# Reshaping a helical minibinder against an archaeal OB domain

The target was an OB domain-containing protein from a Hadesarchaea archaeon. Its binding site combined a strand surface bearing arginines and aromatic rings, neighbouring loops, and a helix with a hydrophobic face bordered by charges.

Target sequence: MHRRERRPAVEKRIRDLGLEDTWVRVVGTVTKKGEADFLLQDGEGDTITVFVDEPELLSEVREGSKVRVFGTHLRDGERREIRAEIVQNLKGLDLKLYREAIEEMEKLRKAAGLT

Starting binder: DIEKFVDEASILLNFYVDNFSEEDLDLEELKEFKEEFRDIFAALIKLLKRRFPKLNPAKLKAAIIRLTEIYKKKKKKLEKLIEEAEEQ

Here is the predicted structure of the unmutated complex.
Amino acid sequence: MHRRERRPAVEKRIRDLGLEDTWVRVVGTVTKKGEADFLLQDGEGDTITVFVDEPELLSEVREGSKVRVFGTHLRDGERREIRAEIVQNLKGLDLKLYREAIEEMEKLRKAAGLT
Amino acid sequence: DIEKFVDEASILLNFYVDNFSEEDLDLEELKEFKEEFRDIFAALIKLLKRRFPKLNPAKLKAAIIRLTEIYKKKKKKLEKLIEEAEEQ
Repeated sequence: MHRRERRPAVEKRIRDLGLEDTWVRVVGTVTKKGEADFLLQDGEGDTITVFVDEPELLSEVREGSKVRVFGTHLRDGERREIRAEIVQNLKGLDLKLYREAIEEMEKLRKAAGLT
Repeated sequence: DIEKFVDEASILLNFYVDNFSEEDLDLEELKEFKEEFRDIFAALIKLLKRRFPKLNPAKLKAAIIRLTEIYKKKKKKLEKLIEEAEEQ
């Protein structure tokens, strides 16, 4: 039995992140990049700041990179942010198709849940 | 067109599980991700049929076979990650 009860991350749009969403997964495009942080913009146009503890996680990430991040959602003063533990470069992926697939998956899961 | 859709869906399936740091995901995360991957594959098949409703049946079958082969290969990768997590 795990002593931690962190639920697996479910992908959410930035606008849907609430205070109760602590372990999160977000997909988007890098718009401003520092050495250990970047600004992530999702398909709705919303943005959130992403930080990493290890700059090496961003070694192949550039402005314009498509990424999927897993991390802890927190409030840093006036802005919300993600402390990412995993940053995945999604080079080559059509993010529009990805979002459409997620939406269709949600429809399939709802139908199965009604059984 | 159909070839572009299949290429992009193939990329999605290939990258869905790639680039994970296996040390960073626990067993419950991997199990949920495997179920999500199954549902994403099903969603892609439904999207294919919905976008190309008049597609030649042989071409549709070939597209589904191609995507299924990629899905099965990546599913095996997830199963190995889960087995390794269970052994820890």

The 88-residue binder engaged this site through its first two helices and their connecting loop. Each trial mutated the incumbent, the best design so far. All structures and binding effects were computed, not measured, and may be mistaken.

## Trial 1: F15A

F15A, in binder helix 1, was predicted to boost binding and was carried forward. The phenylalanine had only grazed target R68 and K91, and alanine brushed R68 and L90. Binder E29 gained packing against target F70, and binder D39 against target R109, so removing an underused ring may have let the helices settle.

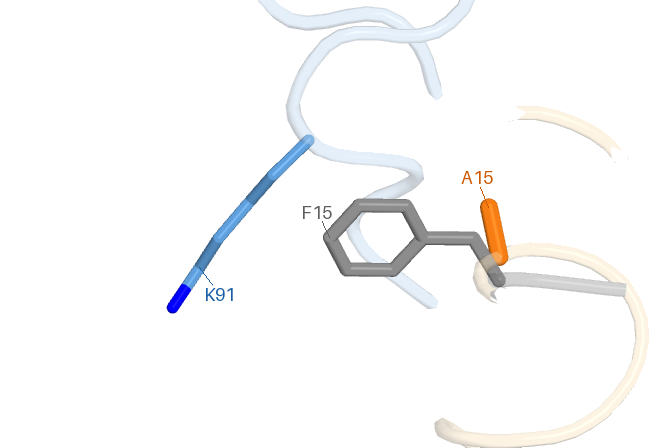
F15A near target K91, with the old side chain gray, the new one orange and target residues blue. Dashes in these pictures mark polar contacts in a single prediction; the text follows the consensus of the predictions, so the two can differ.

## Trial 2: A9I/E29Y/L44D/R51A

Together, A9I in helix 1 and E29Y/L44D/R51A in helix 2 were predicted to diminish binding sharply, and were dropped. No reliable pose emerged. Previously, A9 had skimmed target L97, E29 had hydrogen-bonded to target A9 and W23, L44 had packed against target L97 and A101, and R51 had paired with target E100. Burying aspartate in a hydrophobic patch was plausibly costly, but no mutation could be blamed individually.

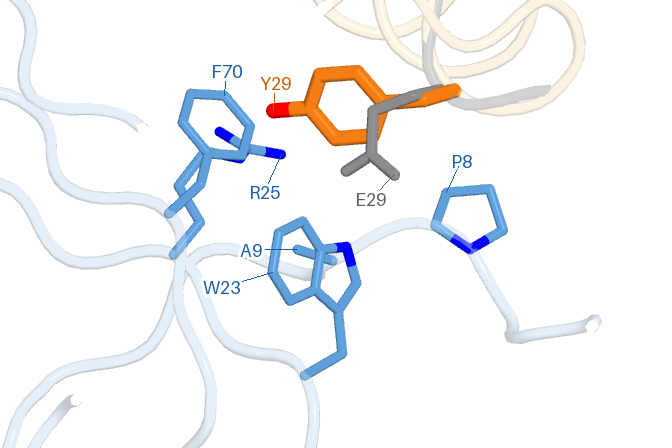
E29Y, overlaid on the earlier pose, with target P8, A9, W23, R25 and F70.

## Trial 3: R50K

R50K left predicted binding essentially unchanged and was not kept. On helix 2, lysine reproduced arginine's salt bridge to target E104 and its proximity to the like-charged K107, suggesting that either cation would serve.

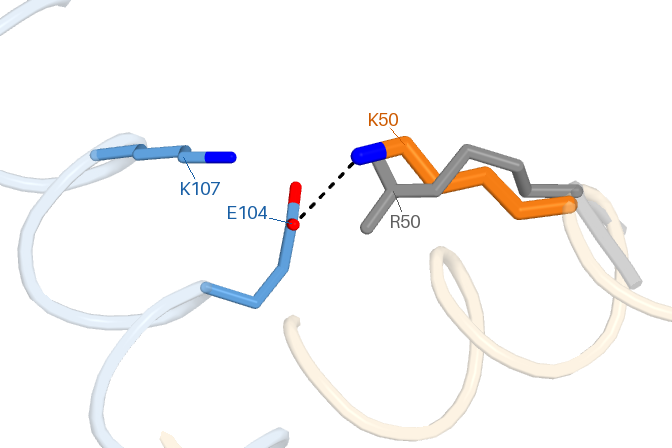
R50K with target E104 and K107.

## Trial 4: E29I

E29I was predicted to diminish binding, so the incumbent stayed. Glutamate had packed against target P8 and F70 while hydrogen-bonding to W23 and the A9 backbone. Isoleucine, whose side chain cannot hydrogen-bond, touched only target R6, and binder L25 lost target F70. Losing this polar anchor probably explained the decline.

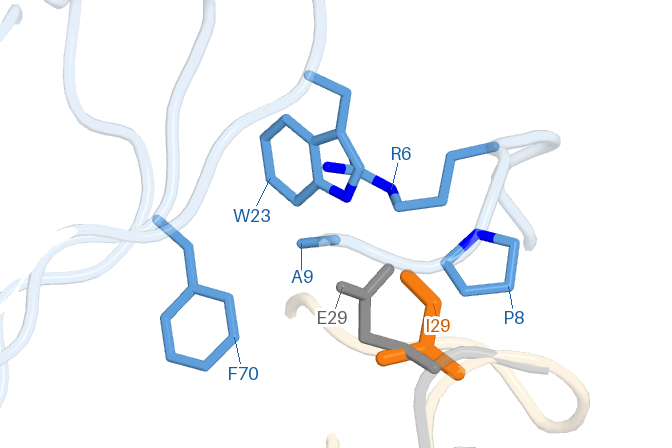
E29I with target R6, P8, A9, W23 and F70.

## Trial 5: L12I

Predicted binding hardly moved with L12I, which was set aside. This helix 1 residue still packed against target L97 and Y98 but lost L93, while the backbone hydrogen bond to target R68 shifted from binder Y16 to A15. The hydrophobic patch apparently accepted either isomer.

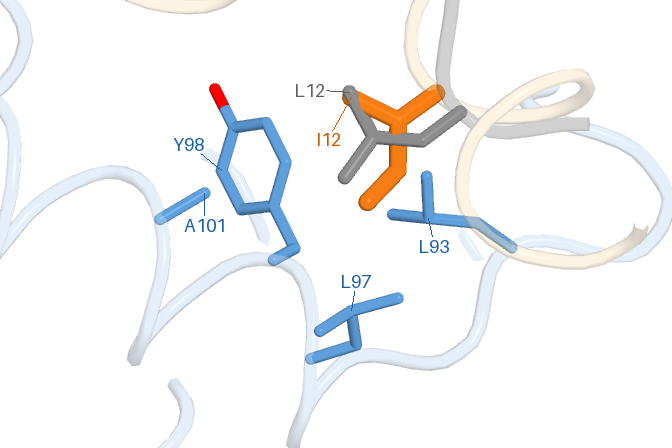
L12I with target L93, L97, Y98 and A101.

## Trial 6: E23T

The loop mutation E23T was predicted to be neutral and was not retained. Neither side chain touched the target consistently, so removing the charge probably mattered little.

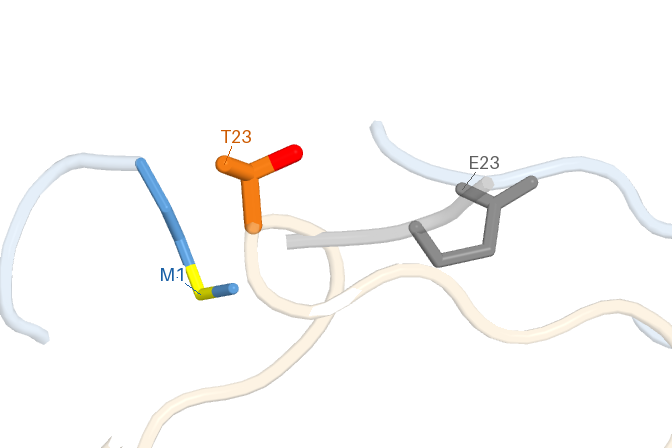
E23T near target M1, with the old binder overlaid on the new pose.

## Trial 7: N19A/E23T/E29D/K46S

Combining N19A, E23T, E29D and K46S made no appreciable difference to predicted binding, and the incumbent stood. At the end of helix 1, A19 lost asparagine's hydrogen bond to the target N89 backbone but bonded to Q88 through its own backbone. T23 reached target I86, D29 preserved glutamate's hydrogen bonds, and S46 added one to target E104. Binder L44 lost target A101, so gains and losses may have cancelled.

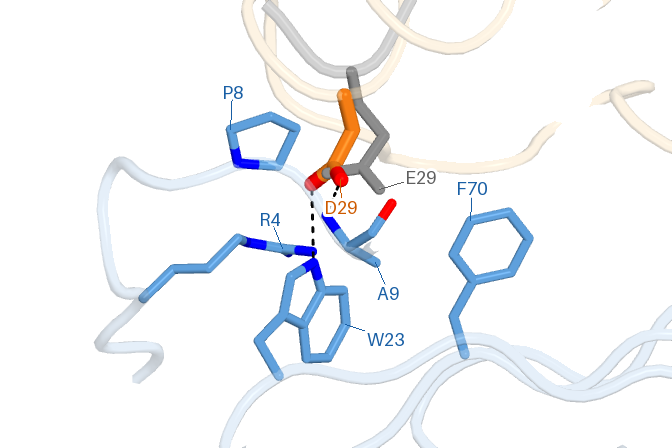
E29D with target R4, P8, A9, W23 and F70.

## Trial 8: D39F

With D39F, in helix 2, predicted binding stayed level, and the mutation was dropped. The ring kept aspartate's packing against target M105 and R109 and added L108 and A112, but gave up the R109 salt bridge, apparently an even exchange.

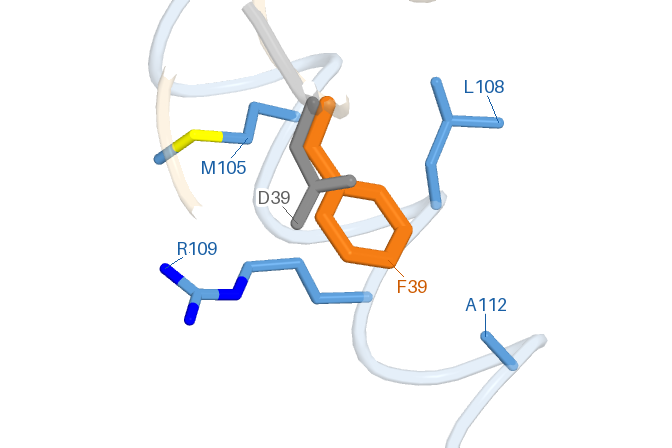
D39F with target M105, L108, R109 and A112.

## Trial 9: E35W

E35W was predicted neither to boost nor to diminish binding and was not kept. This helix 2 glutamate had scarcely reached target R109, and tryptophan found no lasting partner, so its bulk seemed to go unused.

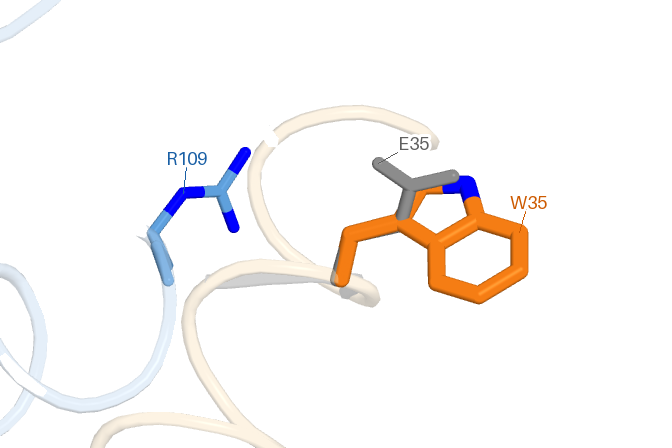
E35W near target R109.

## Trial 10: F33I

F33I, in helix 2, was predicted to boost binding and joined F15A in the incumbent. Phenylalanine had packed against target R25, R68 and F70, whereas isoleucine retained only F70. A smaller side chain may have fitted more comfortably against the strands, though the contacts alone did not explain the gain.

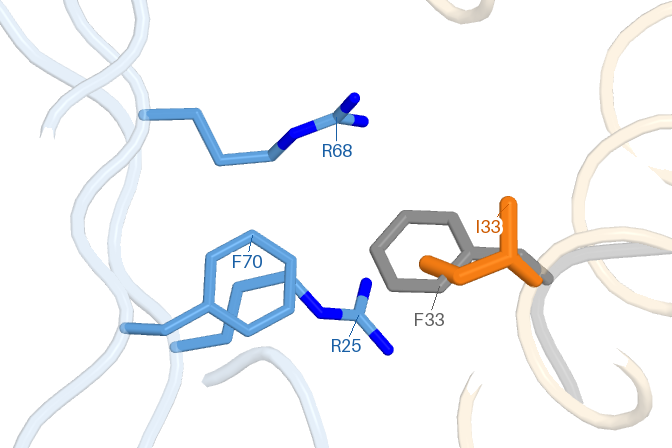
F33I with target R25, R68 and F70.

## Trial 11: F5P/Y16H/E29Q/A43G

A large drop in binding was predicted for F5P/Y16H/E29Q/A43G, which was discarded. In helix 1, P5 lost phenylalanine's packing on target L97, and H16 lost tyrosine's on Y98 while adding a hydrogen bond to R68. In helix 2, Q29 kept glutamate's hydrogen bonds, but G43 withdrew from alanine's seat against target A101, E104 and M105. Proline and glycine can also destabilize helices, although no cause was isolated.

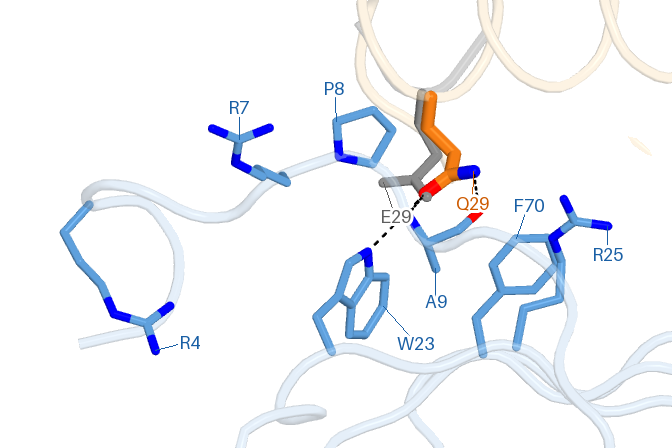
E29Q with target R4, R7, P8, A9, W23, R25 and F70.

## Trial 12: K46S

On its own, K46S left predicted binding about the same and was not adopted. Like lysine, this helix 2 serine packed against target E104, and it added a hydrogen bond, perhaps offsetting the loss of a positive charge near that acid.

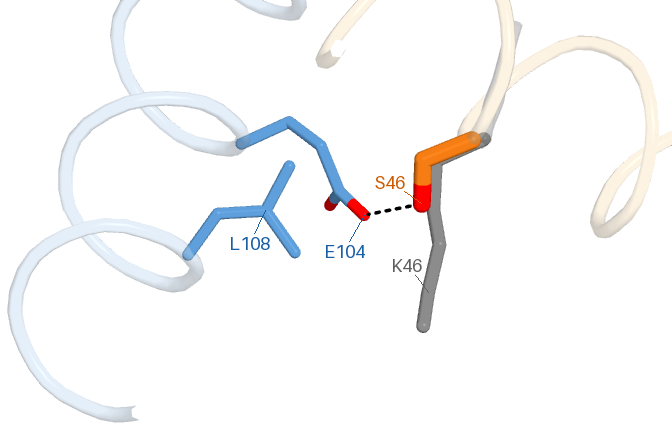
K46S with target E104 and L108.

## Trial 13: E29D

E29D alone was predicted to be neutral, leaving the incumbent in place. The shorter acid lost packing against target A9 but still hydrogen-bonded to its backbone and to W23. Those bonds seemed to matter more than side-chain length.

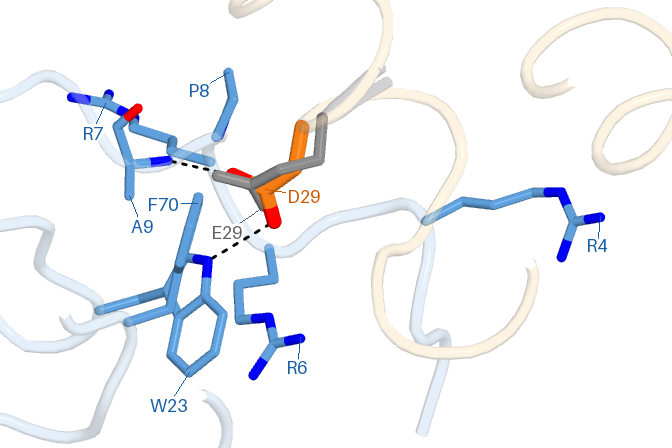
E29D with target R4, R6, R7, P8, A9, W23 and F70.

## Trial 14: N19A/E29D/E32S/E36D

The combination N19A/E29D/E32S/E36D was predicted to boost binding, and all its mutations were carried forward. A19 gave up asparagine's hydrogen bonds but still packed on target Q88, and D29 maintained its anchor. In helix 2, S32 kept glutamate's contact with target P8 and added a hydrogen bond to R25. D36 retained the salt bridge to target R25, gained another to R109 and escaped the nearby negative charge of E11. Shorter polar side chains may have matched these arginines better, but neither E32S nor E36D was tested alone.

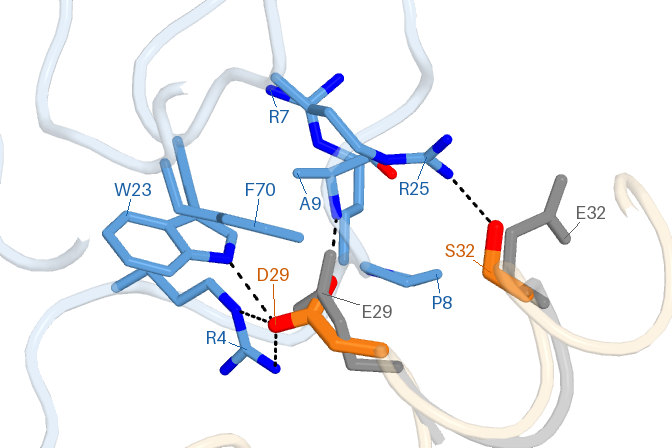
E29D and E32S with target R4, R7, P8, A9, W23, R25 and F70.

## Trial 15: I33L

I33L brought no clear change in predicted binding and was not kept. Leucine added target R68 to isoleucine's contacts, by then R25 and F70, while binder F20 lost that same arginine. Either aliphatic residue appeared to fit.

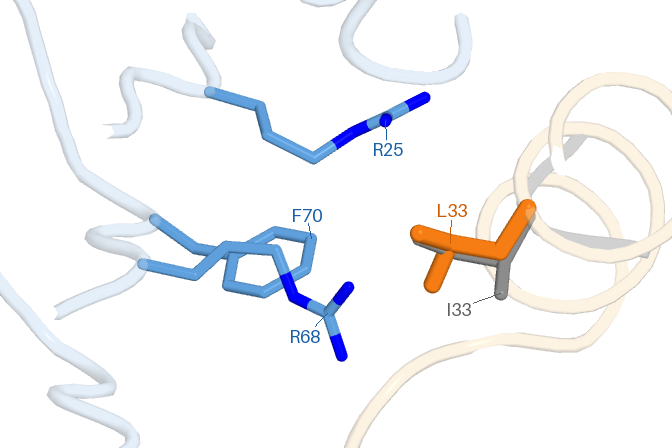
I33L with target R25, R68 and F70.

## Trial 16: D24S

Binding was predicted to hold steady with D24S, and the incumbent remained. Neither aspartate nor serine at this loop position made a persistent target contact, which probably explained the indifference.

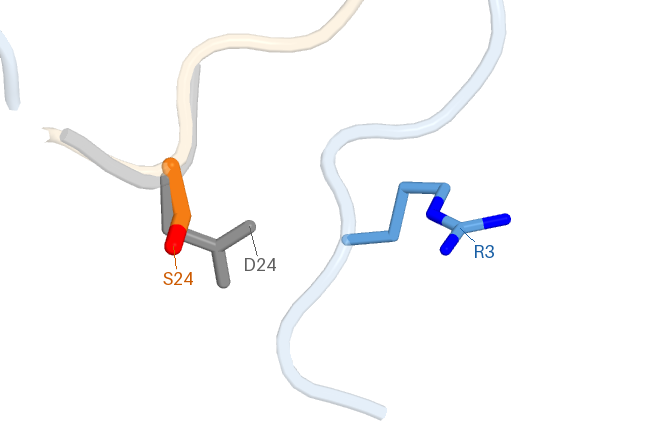
D24S near target R3.

## Trial 17: Y16T

Y16T had little effect on predicted binding and was set aside. Threonine preserved both the packing against target Y98 and the backbone hydrogen bond to R68, suggesting that the ring was dispensable.

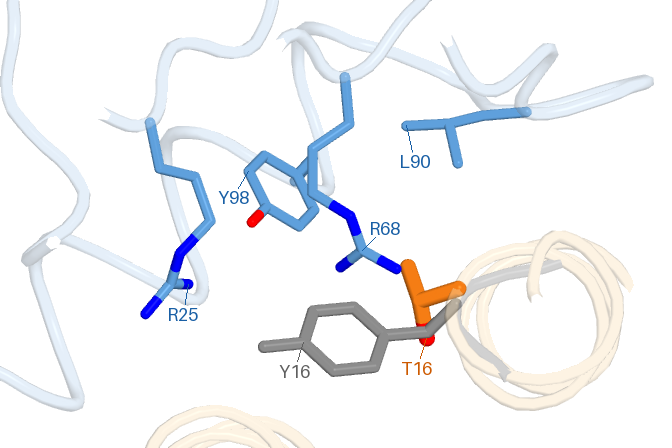
Y16T with target R25, R68, L90 and Y98.

## Trial 18: E8N

For E8N, in helix 1, predicted binding was much the same, and the mutation was not adopted. Asparagine replaced a close approach of like charges with a hydrogen bond to target D94. The contacts did not reveal why this chemically sensible exchange brought no gain.

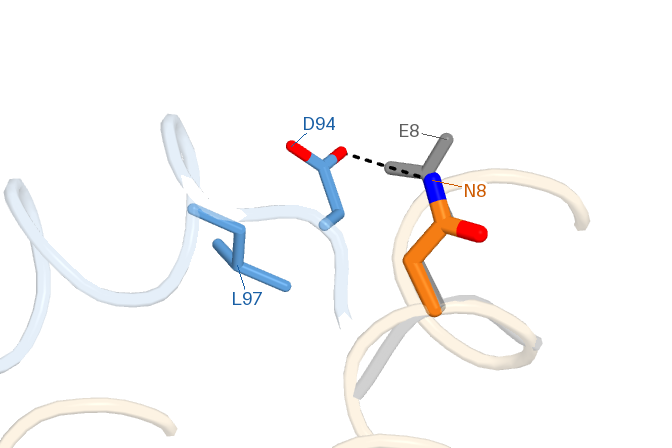
E8N with target D94 and L97.

## What the target wants from a binder

The best design came from trial 14 and carried F15A/N19A/E29D/E32S/F33I/E36D. It had a confidently modelled interface and was predicted to bind far better than the starting binder.

Final binder: DIEKFVDEASILLNAYVDAFSEEDLDLEDLKSIKEDFRDIFAALIKLLKRRFPKLNPAKLKAAIIRLTEIYKKKKKKLEKLIEEAEEQ

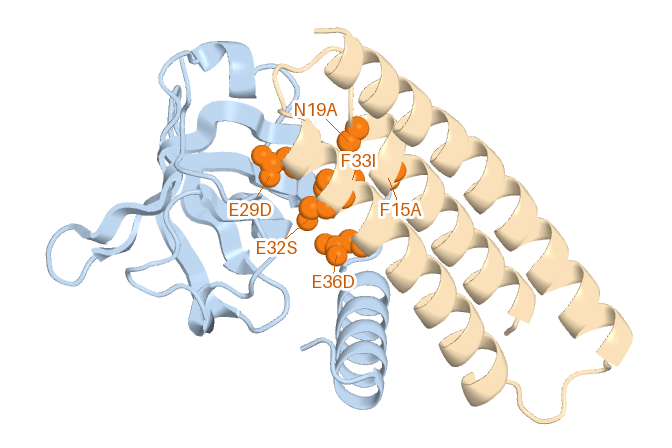
The final complex, with the target pale blue, the binder pale orange and side chains that differ from the start as orange spheres.

The predictions favored hydrophobic coverage of the target helix around L97, Y98, A101 and I102, supplied by binder F5, L12, I40, A43, L44 and L47. At its edge, binder R50 and R51 complemented target E100 and E104, with lysine also serving at 50.

Across the strands, binder F20 and L25 covered target F70, and the models preferred a small residue at binder position 15 and an aliphatic one at 33. They favored glutamate or aspartate at 29 for hydrogen bonding to target A9 and W23. Binder S32 and D36 suited the target's arginines, though only as part of a combined change.

The predictions argued against phenylalanine at binder positions 15 and 33, and against losing the hydrogen bonds at 29. More tentatively, they discouraged charge within the hydrophobic patch and proline or glycine in the contacting helices. Extra bulk at 35 or 39 offered no predicted advantage.